# A nanobody interface on an Acidithiobacillus GNAT acetyltransferase

This site on a GNAT family N-acetyltransferase from Acidithiobacillus mixes greasy helix and loop surfaces with arginines and acidic residues. A binder has to cover the nonpolar parts without stranding a charge or a hydrogen-bonding group along the way. All structures here are computed, and every effect on binding is inferred from those models rather than measured.

Target sequence: MHFAFAPLCRKQPRDNFQCGEAELERWIKEKALQQQKKGLSRTFALLDDEHPEVMVGFYSLSADSLSPSVFPDQFSHQYPSQYPIPAIRLVRLARHNEYKGKRIGGLLLIDALKCSVDSSKKIGVAVIVVDAKTFTAKNFYQRYGFRIFPDNSMMLWMRIKDAELTLAPITETPAL

Starting nanobody (VHH): EVQLVESGGGLVQAGGSLRLSCVASGIDLDDNANAWYRQPPGNERDWVATILFDFTFYADSVKGRFTVSRDNAKNTLYLQMNSLEPEDTATYYCWDLKNQIWGQGTLVTVSS

Co-folded model of the target and the binder:
Amino acid sequence: MHFAFAPLCRKQPRDNFQCGEAELERWIKEKALQQQKKGLSRTFALLDDEHPEVMVGFYSLSADSLSPSVFPDQFSHQYPSQYPIPAIRLVRLARHNEYKGKRIGGLLLIDALKCSVDSSKKIGVAVIVVDAKTFTAKNFYQRYGFRIFPDNSMMLWMRIKDAELTLAPITETPAL
Amino acid sequence: EVQLVESGGGLVQAGGSLRLSCVASGIDLDDNANAWYRQPPGNERDWVATILFDFTFYADSVKGRFTVSRDNAKNTLYLQMNSLEPEDTATYYCWDLKNQIWGQGTLVTVSS
């Protein structure tokens, strides 16, 4: 298999995407391009050169900001109480059911972190945030170094500087 | 207590090999993301290698000579360093993304 990431565009095969979450499936088919045109999110598709009729997976990023008060005291102590923390939100991440067990979730997350670090070199961003819809998703993000928020165990975050320390060579999609 | 302890550094002649170890305590290294950095004398820390799941990444200066790996049974991250050059002389540090910690470092000296 030879995987490649590309910005979401009209040419990509979206109509038969199945990940087991009906809302994500509907969103990629019906909303994603429209929201991207409006500047609400940026979506990146993972494609397989050997199976061009299938979207292997996708992730979406949006701008966000959070009150320092939602973070652990050790982190938030560095900021005035009214200073919004600039963030990139990993809004959606999904892989096709037919690629289950091929570590596609890991590839998607690695690229999302790389894209977030790259963006942080152009605009002020301190953290990456994600909402976990299930305990399986929560465990997955925690394995990649995301931490839960004190008062919301289904929201997770990572400092941009920690992602950068881990993925310093931001060049190409890793091969499986 | 969570900590990382590097070992395996020492004096080696150019062209030689060393294997560095980074033993984790209080955490599991499993599918976590870990990195090796090095700090040459009088210089800043430079990235060397990263392991994330089964994915590995290397700085151009070490690619083909160094190999990062992880042994989950021993909770240990390794850096196999072959064909060592004097420019590889540095203190080597391991980094753990999940817990956001560094080890204390192990010195590698490569002599001519």

Numbering runs sequentially along each chain and follows no antibody scheme. Every substitution is in the binder, and each trial is made on, and compared with, the working design, meaning the best so far.

## CDR2 and its neighboring loops

Trial 1 is F55L. Provided this substitution is present, the binder's hold on the target is predicted to loosen. In the starting design, F55 of CDR2 lies against target L107 and I110 on a helix and R103, P174 and L176 in loops. The leucine variant cannot be placed reliably on the target, so its contacts are unknown. Leucine is still hydrophobic, but it probably lacks the broad, flat face needed to span this patch. F55 stays.

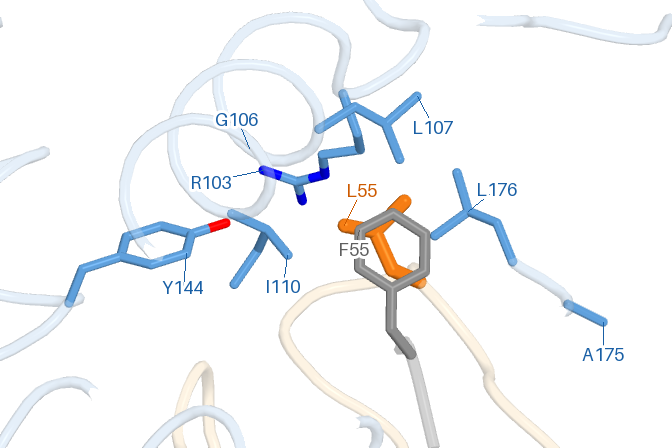
F55L near target R103, L107, I110, Y144 and L176, with the old side chain in gray, the new one in orange and target residues in blue. In every panel, a dashed line is a polar contact in that particular model; the description keeps to bonds found in a majority of the models.

Trial 2 is D31N+F55L, and the complex it forms is likely looser than with the working design. D31 in CDR1 starts out packed against target R143 and salt-bridged to it. Asparagine has a similar shape but no charge to offer. The model gives no trustworthy placement, and since F55L does the same alone, the result says little about D31N. The pair is dropped.

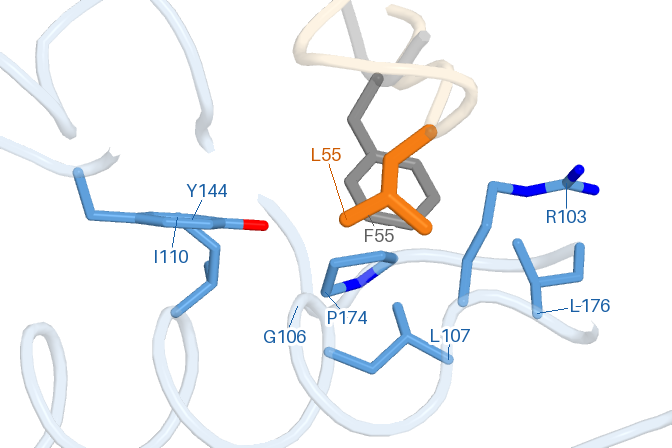
F55L beside target R103, L107, I110, Y144, P174 and L176.

Trial 3, D30E, has no appreciable effect on predicted binding. Neither aspartate nor glutamate at this CDR1 position makes lasting contact with the target, so the longer acid apparently has nothing to reach. The working design keeps D30.

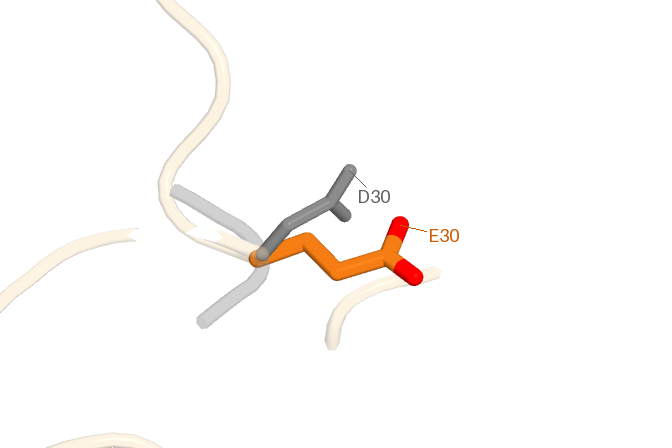
D30E, with no target residue near enough to draw.

Trial 4 is N32K+F55L. With both present, the binder's hold is expected to loosen. N32 in CDR1 only grazes target R143, and lysine would bring a positive charge toward that arginine. The variant's position on the target is too uncertain to show any repulsion, however, and F55L could account for the loss by itself. Neither is kept.

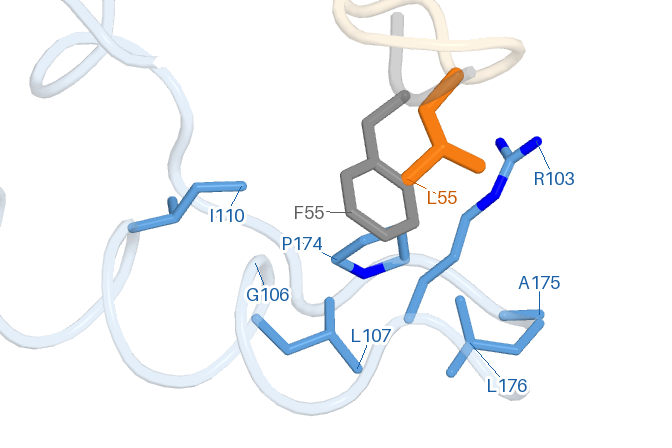
F55L with target R103, L107, I110, P174 and L176 around it.

Trial 5 is N99D, and the resulting complex is likely no different from that of the working design. N99 in CDR3 brushes target R147. An aspartate could in principle pair with the arginine, but D99 makes no consistent target contact. An opposite charge in the neighborhood is evidently not enough, and N99 remains.

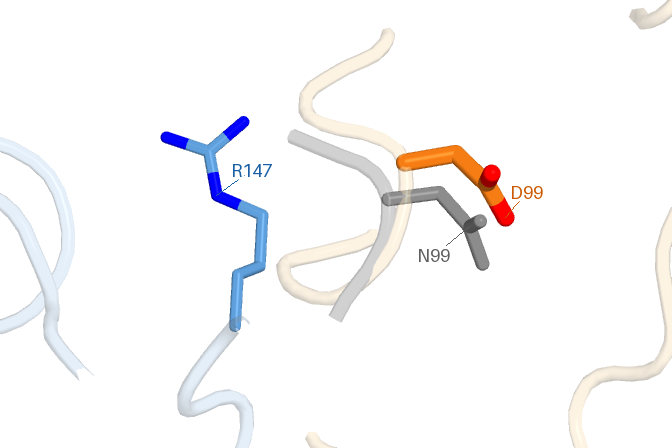
N99D and target R147.

Trial 6, F55L+L97N, weakens predicted binding. L97 in CDR3 rests on target G145, M158, D162 and T166, a surface that is partly nonpolar and partly polar. Asparagine gives up greasy bulk for an amide, but no dependable model shows where it settles. With F55L also present, L97N cannot be judged, and the pair is set aside.

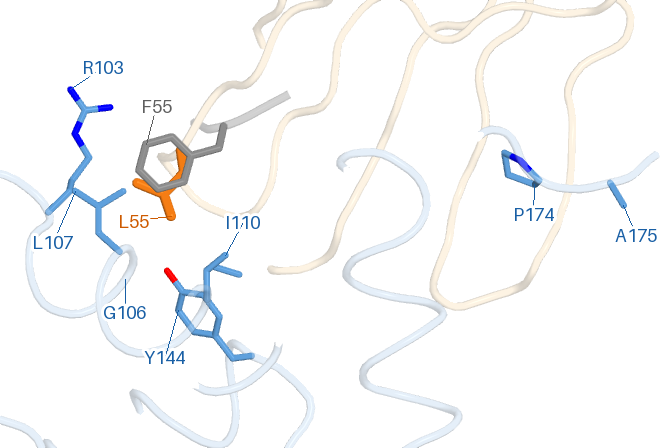
F55L among target R103, L107, I110, Y144 and P174.

Trial 7 is T50I+D54Y. Provided both are present, the hold is predicted to loosen greatly. In CDR2, T50 packs against target T166 and hydrogen-bonds to its backbone, while D54 packs against target R103 and forms a salt bridge with it. Isoleucine has no hydroxyl, and tyrosine is bulky and uncharged. The variant finds no convincing position on the target. Either lost polar interaction could be responsible, and the starting design remains the working design.

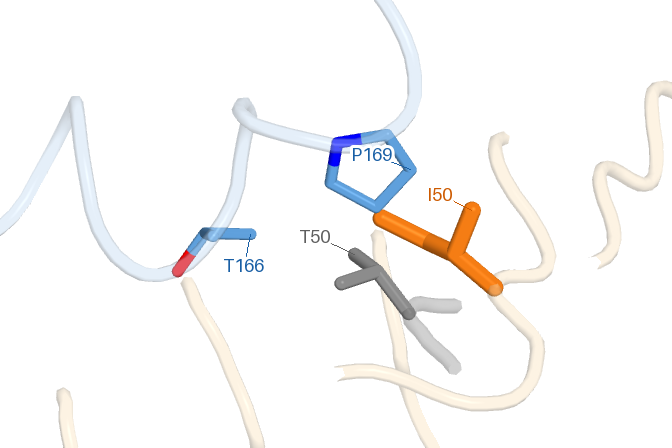
T50I next to target T166 and P169.

## The rim at target R143 and R147

Trial 8 is D31Q+K98Y, and its complex is likely about as tight as that of the working design. Q31 loses the aspartate's salt bridge to target R143 and only skims Q142 and R143. In CDR3, K98 has only glancing contact with target Q142, G145 and R147, whereas Y98 packs against G145 and R147 and makes a backbone hydrogen bond with R147. A gain may offset a loss, or both changes may matter little. Neither is carried forward.

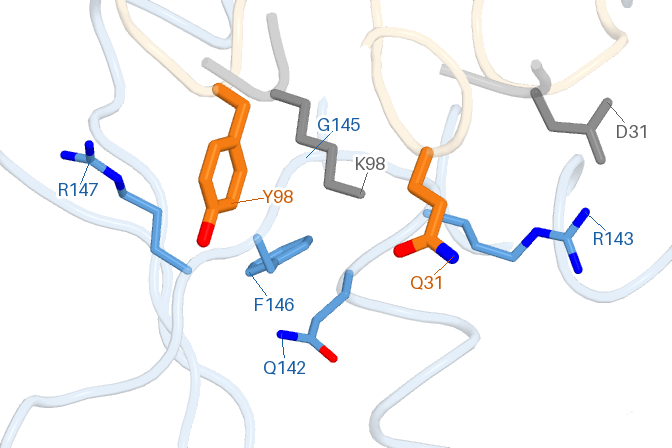
K98Y and D31Q near target Q142, R143, G145 and R147.

Trial 9, K98Q, leaves predicted binding essentially unchanged. Glutamine brushes the same target residues as lysine: Q142, G145 and R147. Removing a positive charge near the arginine brings no benefit, which suggests that position 98 is only loosely engaged. K98 stays.

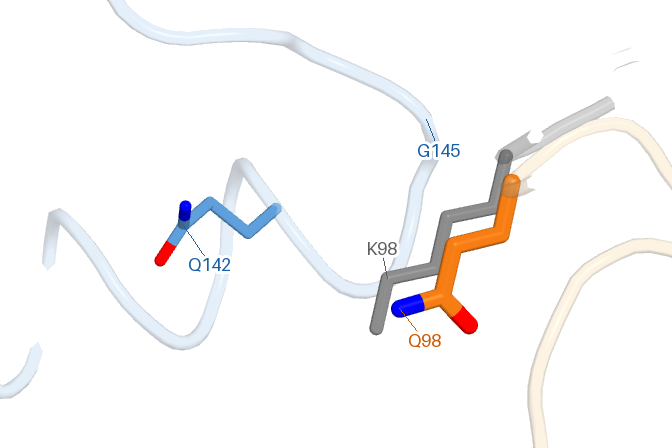
K98Q beside target Q142 and G145.

## The surface around target Y144 and T166

Trial 10 is F53G+L97N. With both present, the binder's hold is predicted to tighten. F53 in CDR2 packs against target Y144, while G53 only grazes R143 and Y144. N97 exchanges the leucine's packing for a hydrogen bond to target T166. Neighboring contacts shift too: binder L52 now packs on T166, and binder D54 moves its salt bridge from target R103 to R143 while gaining a backbone hydrogen bond with R103.

Glycine may let CDR2 settle into a better shape, and an amide may suit the polar T166, but the trial does not separate these effects. Both substitutions enter the working design.

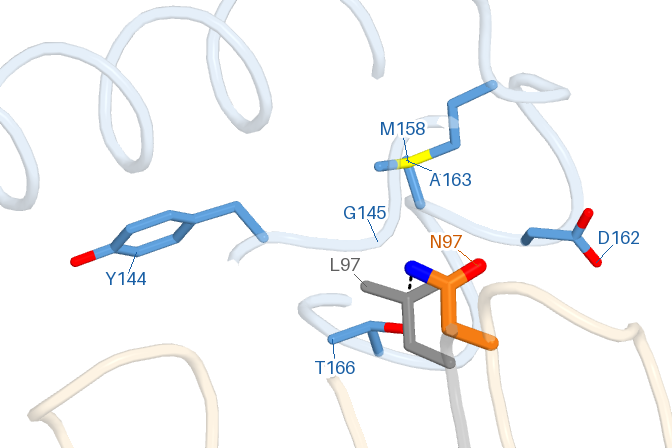
L97N near target Y144, G145, M158, D162 and T166.

Trial 11 applies D30E to this new background, and the complex is likely no different from that of the working design. Position 30 still has no stable contact with the target. Binder W95 gains packing against target T166, without evident benefit. D30 is retained.

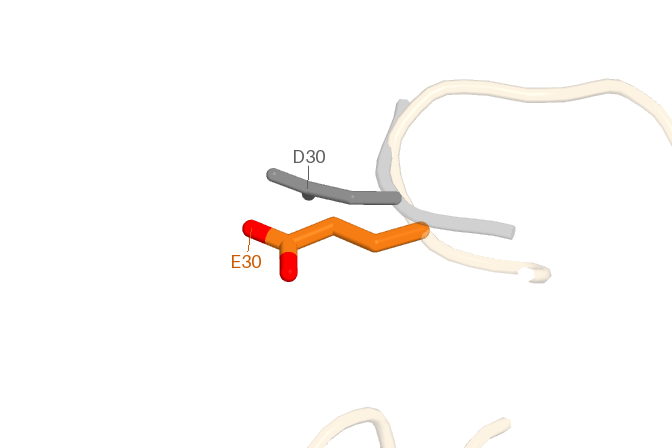
D30E, which has no target residue close enough to be shown.

Trial 12, D31T+D54I, sharply weakens predicted binding. In the working design, both aspartates form salt bridges with target R143. T31 merely brushes that arginine. I54 still packs against target R103 but loses the salt bridge and the backbone hydrogen bond, and binder F55 loses its packing on R103. Leaving R143 without either acidic partner is a plausible cause. D54 is the stronger suspect, since trial 8 tolerates a neutral residue at 31 and trial 7 also fares poorly without D54, but no trial changes it alone. Both aspartates stay.

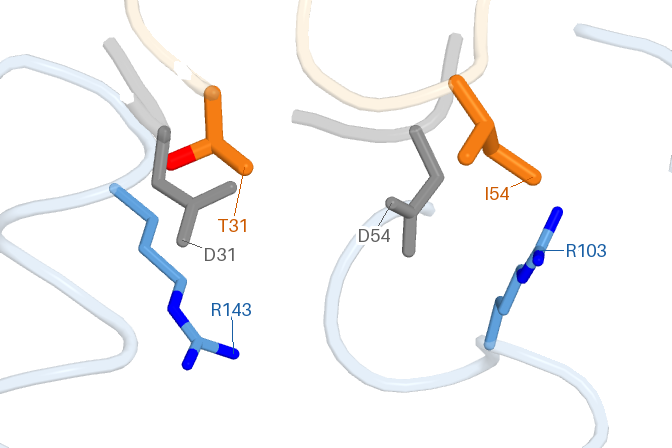
D54I and D31T with target R103 and R143.

Trial 13 is L52I+Q100R. Provided both are present, the hold is expected to tighten. In CDR2, L52 packs against target I110, Y144, T166 and L167, and the β-branched I52 keeps only Y144 and L167. In CDR3, Q100 lies against target R159 and D162 and hydrogen-bonds to D162. R100 preserves that packing and forms a salt bridge with D162, although it brings a like charge close to R159. The salt bridge is an appealing explanation, but a better fit of isoleucine cannot be excluded. Both join the working design.

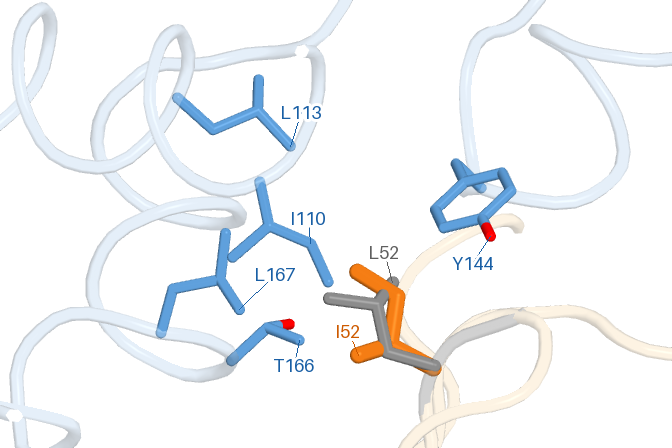
L52I among target I110, L113, Y144, T166 and L167.

Trial 14 is N97Q, and the complex is likely tighter than with the working design. N97 by now packs against target D162 and hydrogen-bonds to T166. Glutamine keeps these contacts and also reaches target M158. Its extra methylene appears to recover some of the original leucine's packing while retaining the amide. Elsewhere, binder D60 comes near the like-charged target E172, which does not erase the predicted gain. Q97 is carried forward.

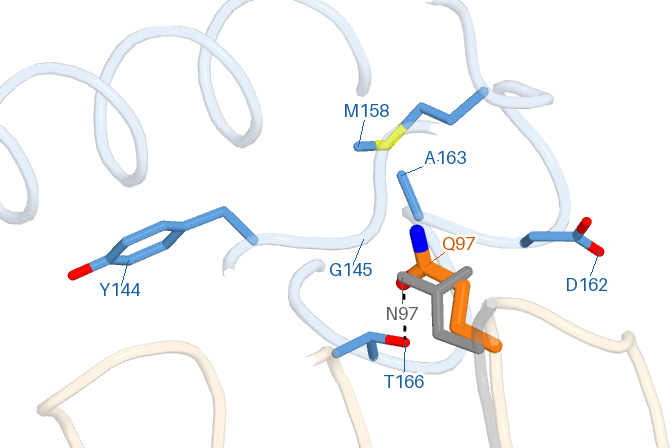
N97Q near target Y144, G145, M158, D162 and T166.

## The hydrophobic patch and the CDR3 contacts

Trial 15, F55L on this working design, weakens predicted binding. Here the new contacts can be read. F55 covers target R103, G106, L107, I110, Y144, P174 and L176, and leucine no longer reaches I110 or L176. Binder Y37 and T50 also lose their hydrogen bonds to the backbones of target L165 and T166, and T50 stops packing on T166, although binder Q97 gains contact with L165. The ring thus seems both to fill its patch and to help seat the rest of the binder. F55 is kept.

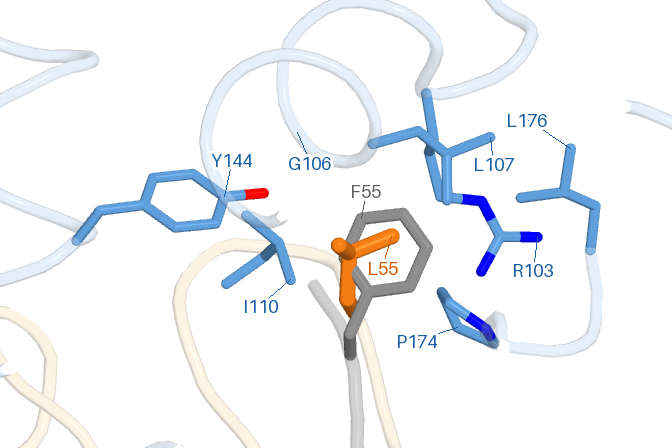
F55L against target R103, G106, L107, I110, Y144, P174 and L176.

Trial 16 is A33P+Q97N. With both present, the hold is predicted to loosen. A33 in CDR1 lightly touches target Y144, G145 and T166, while proline packs against Y144 and G145. N97 keeps the hydrogen bond to T166 and gains a backbone hydrogen bond with target R147, but gives up packing on M158 and D162. Binder K98 also gains a backbone bond with R147, R100 approaches that like charge, and W95 loses its hydrogen bond to T166. Shortening residue 97 reverses trial 14 and may explain the loss, leaving the effect of proline unresolved. The pair is not adopted.

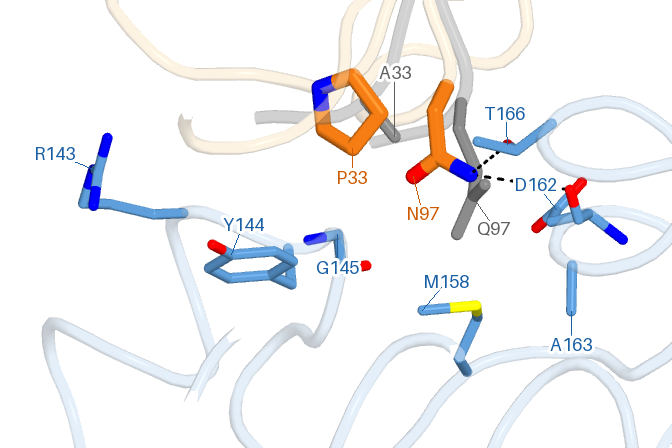
Q97N and A33P near target R143, Y144, G145, M158, D162 and T166.

## What the target wants

The best design is the one from trial 14, carrying L52I+F53G+L97Q+Q100R relative to the start. It is predicted to bind far better than the starting nanobody, and its interface is modelled with confidence.

Best design: EVQLVESGGGLVQAGGSLRLSCVASGIDLDDNANAWYRQPPGNERDWVATIIGDFTFYADSVKGRFTVSRDNAKNTLYLQMNSLEPEDTATYYCWDQKNRIWGQGTLVTVSS

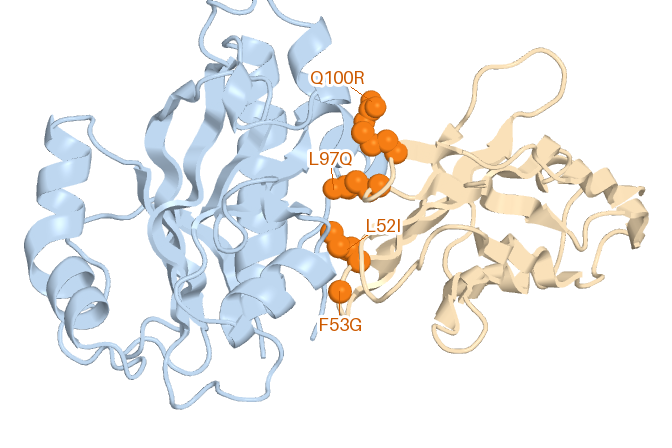
The whole final complex, with the target in pale blue, the binder in pale orange and the side chains that differ from the start as orange spheres.

The predictions favor a broad aromatic side chain at binder position 55, spread over target L107, I110, P174 and L176, and an amide at 97 long enough to pack on target M158 while hydrogen-bonding to T166. Single substitutions support both preferences.

Evidence from paired substitutions points to a compact CDR2 with I52 and G53, whose backbone hydrogen-bonds to that of target R143 in the best design. It also favors an acid at 54 facing target R143, a hydroxyl at 50 for the T166 backbone, and arginine at 100 facing target D162. Binder Y37, W95 and W102 pack against target L165, while W47 and F57 cover the target loop from P169 to P174. These aromatics are untested, but their contacts argue for preserving them.

The substitutions tried at binder positions 30, 98 and 99 offer no predicted gain. The models argue against shrinking F55 to leucine, shortening Q97 to asparagine, or replacing D54 along with the polar contact at either 31 or 50.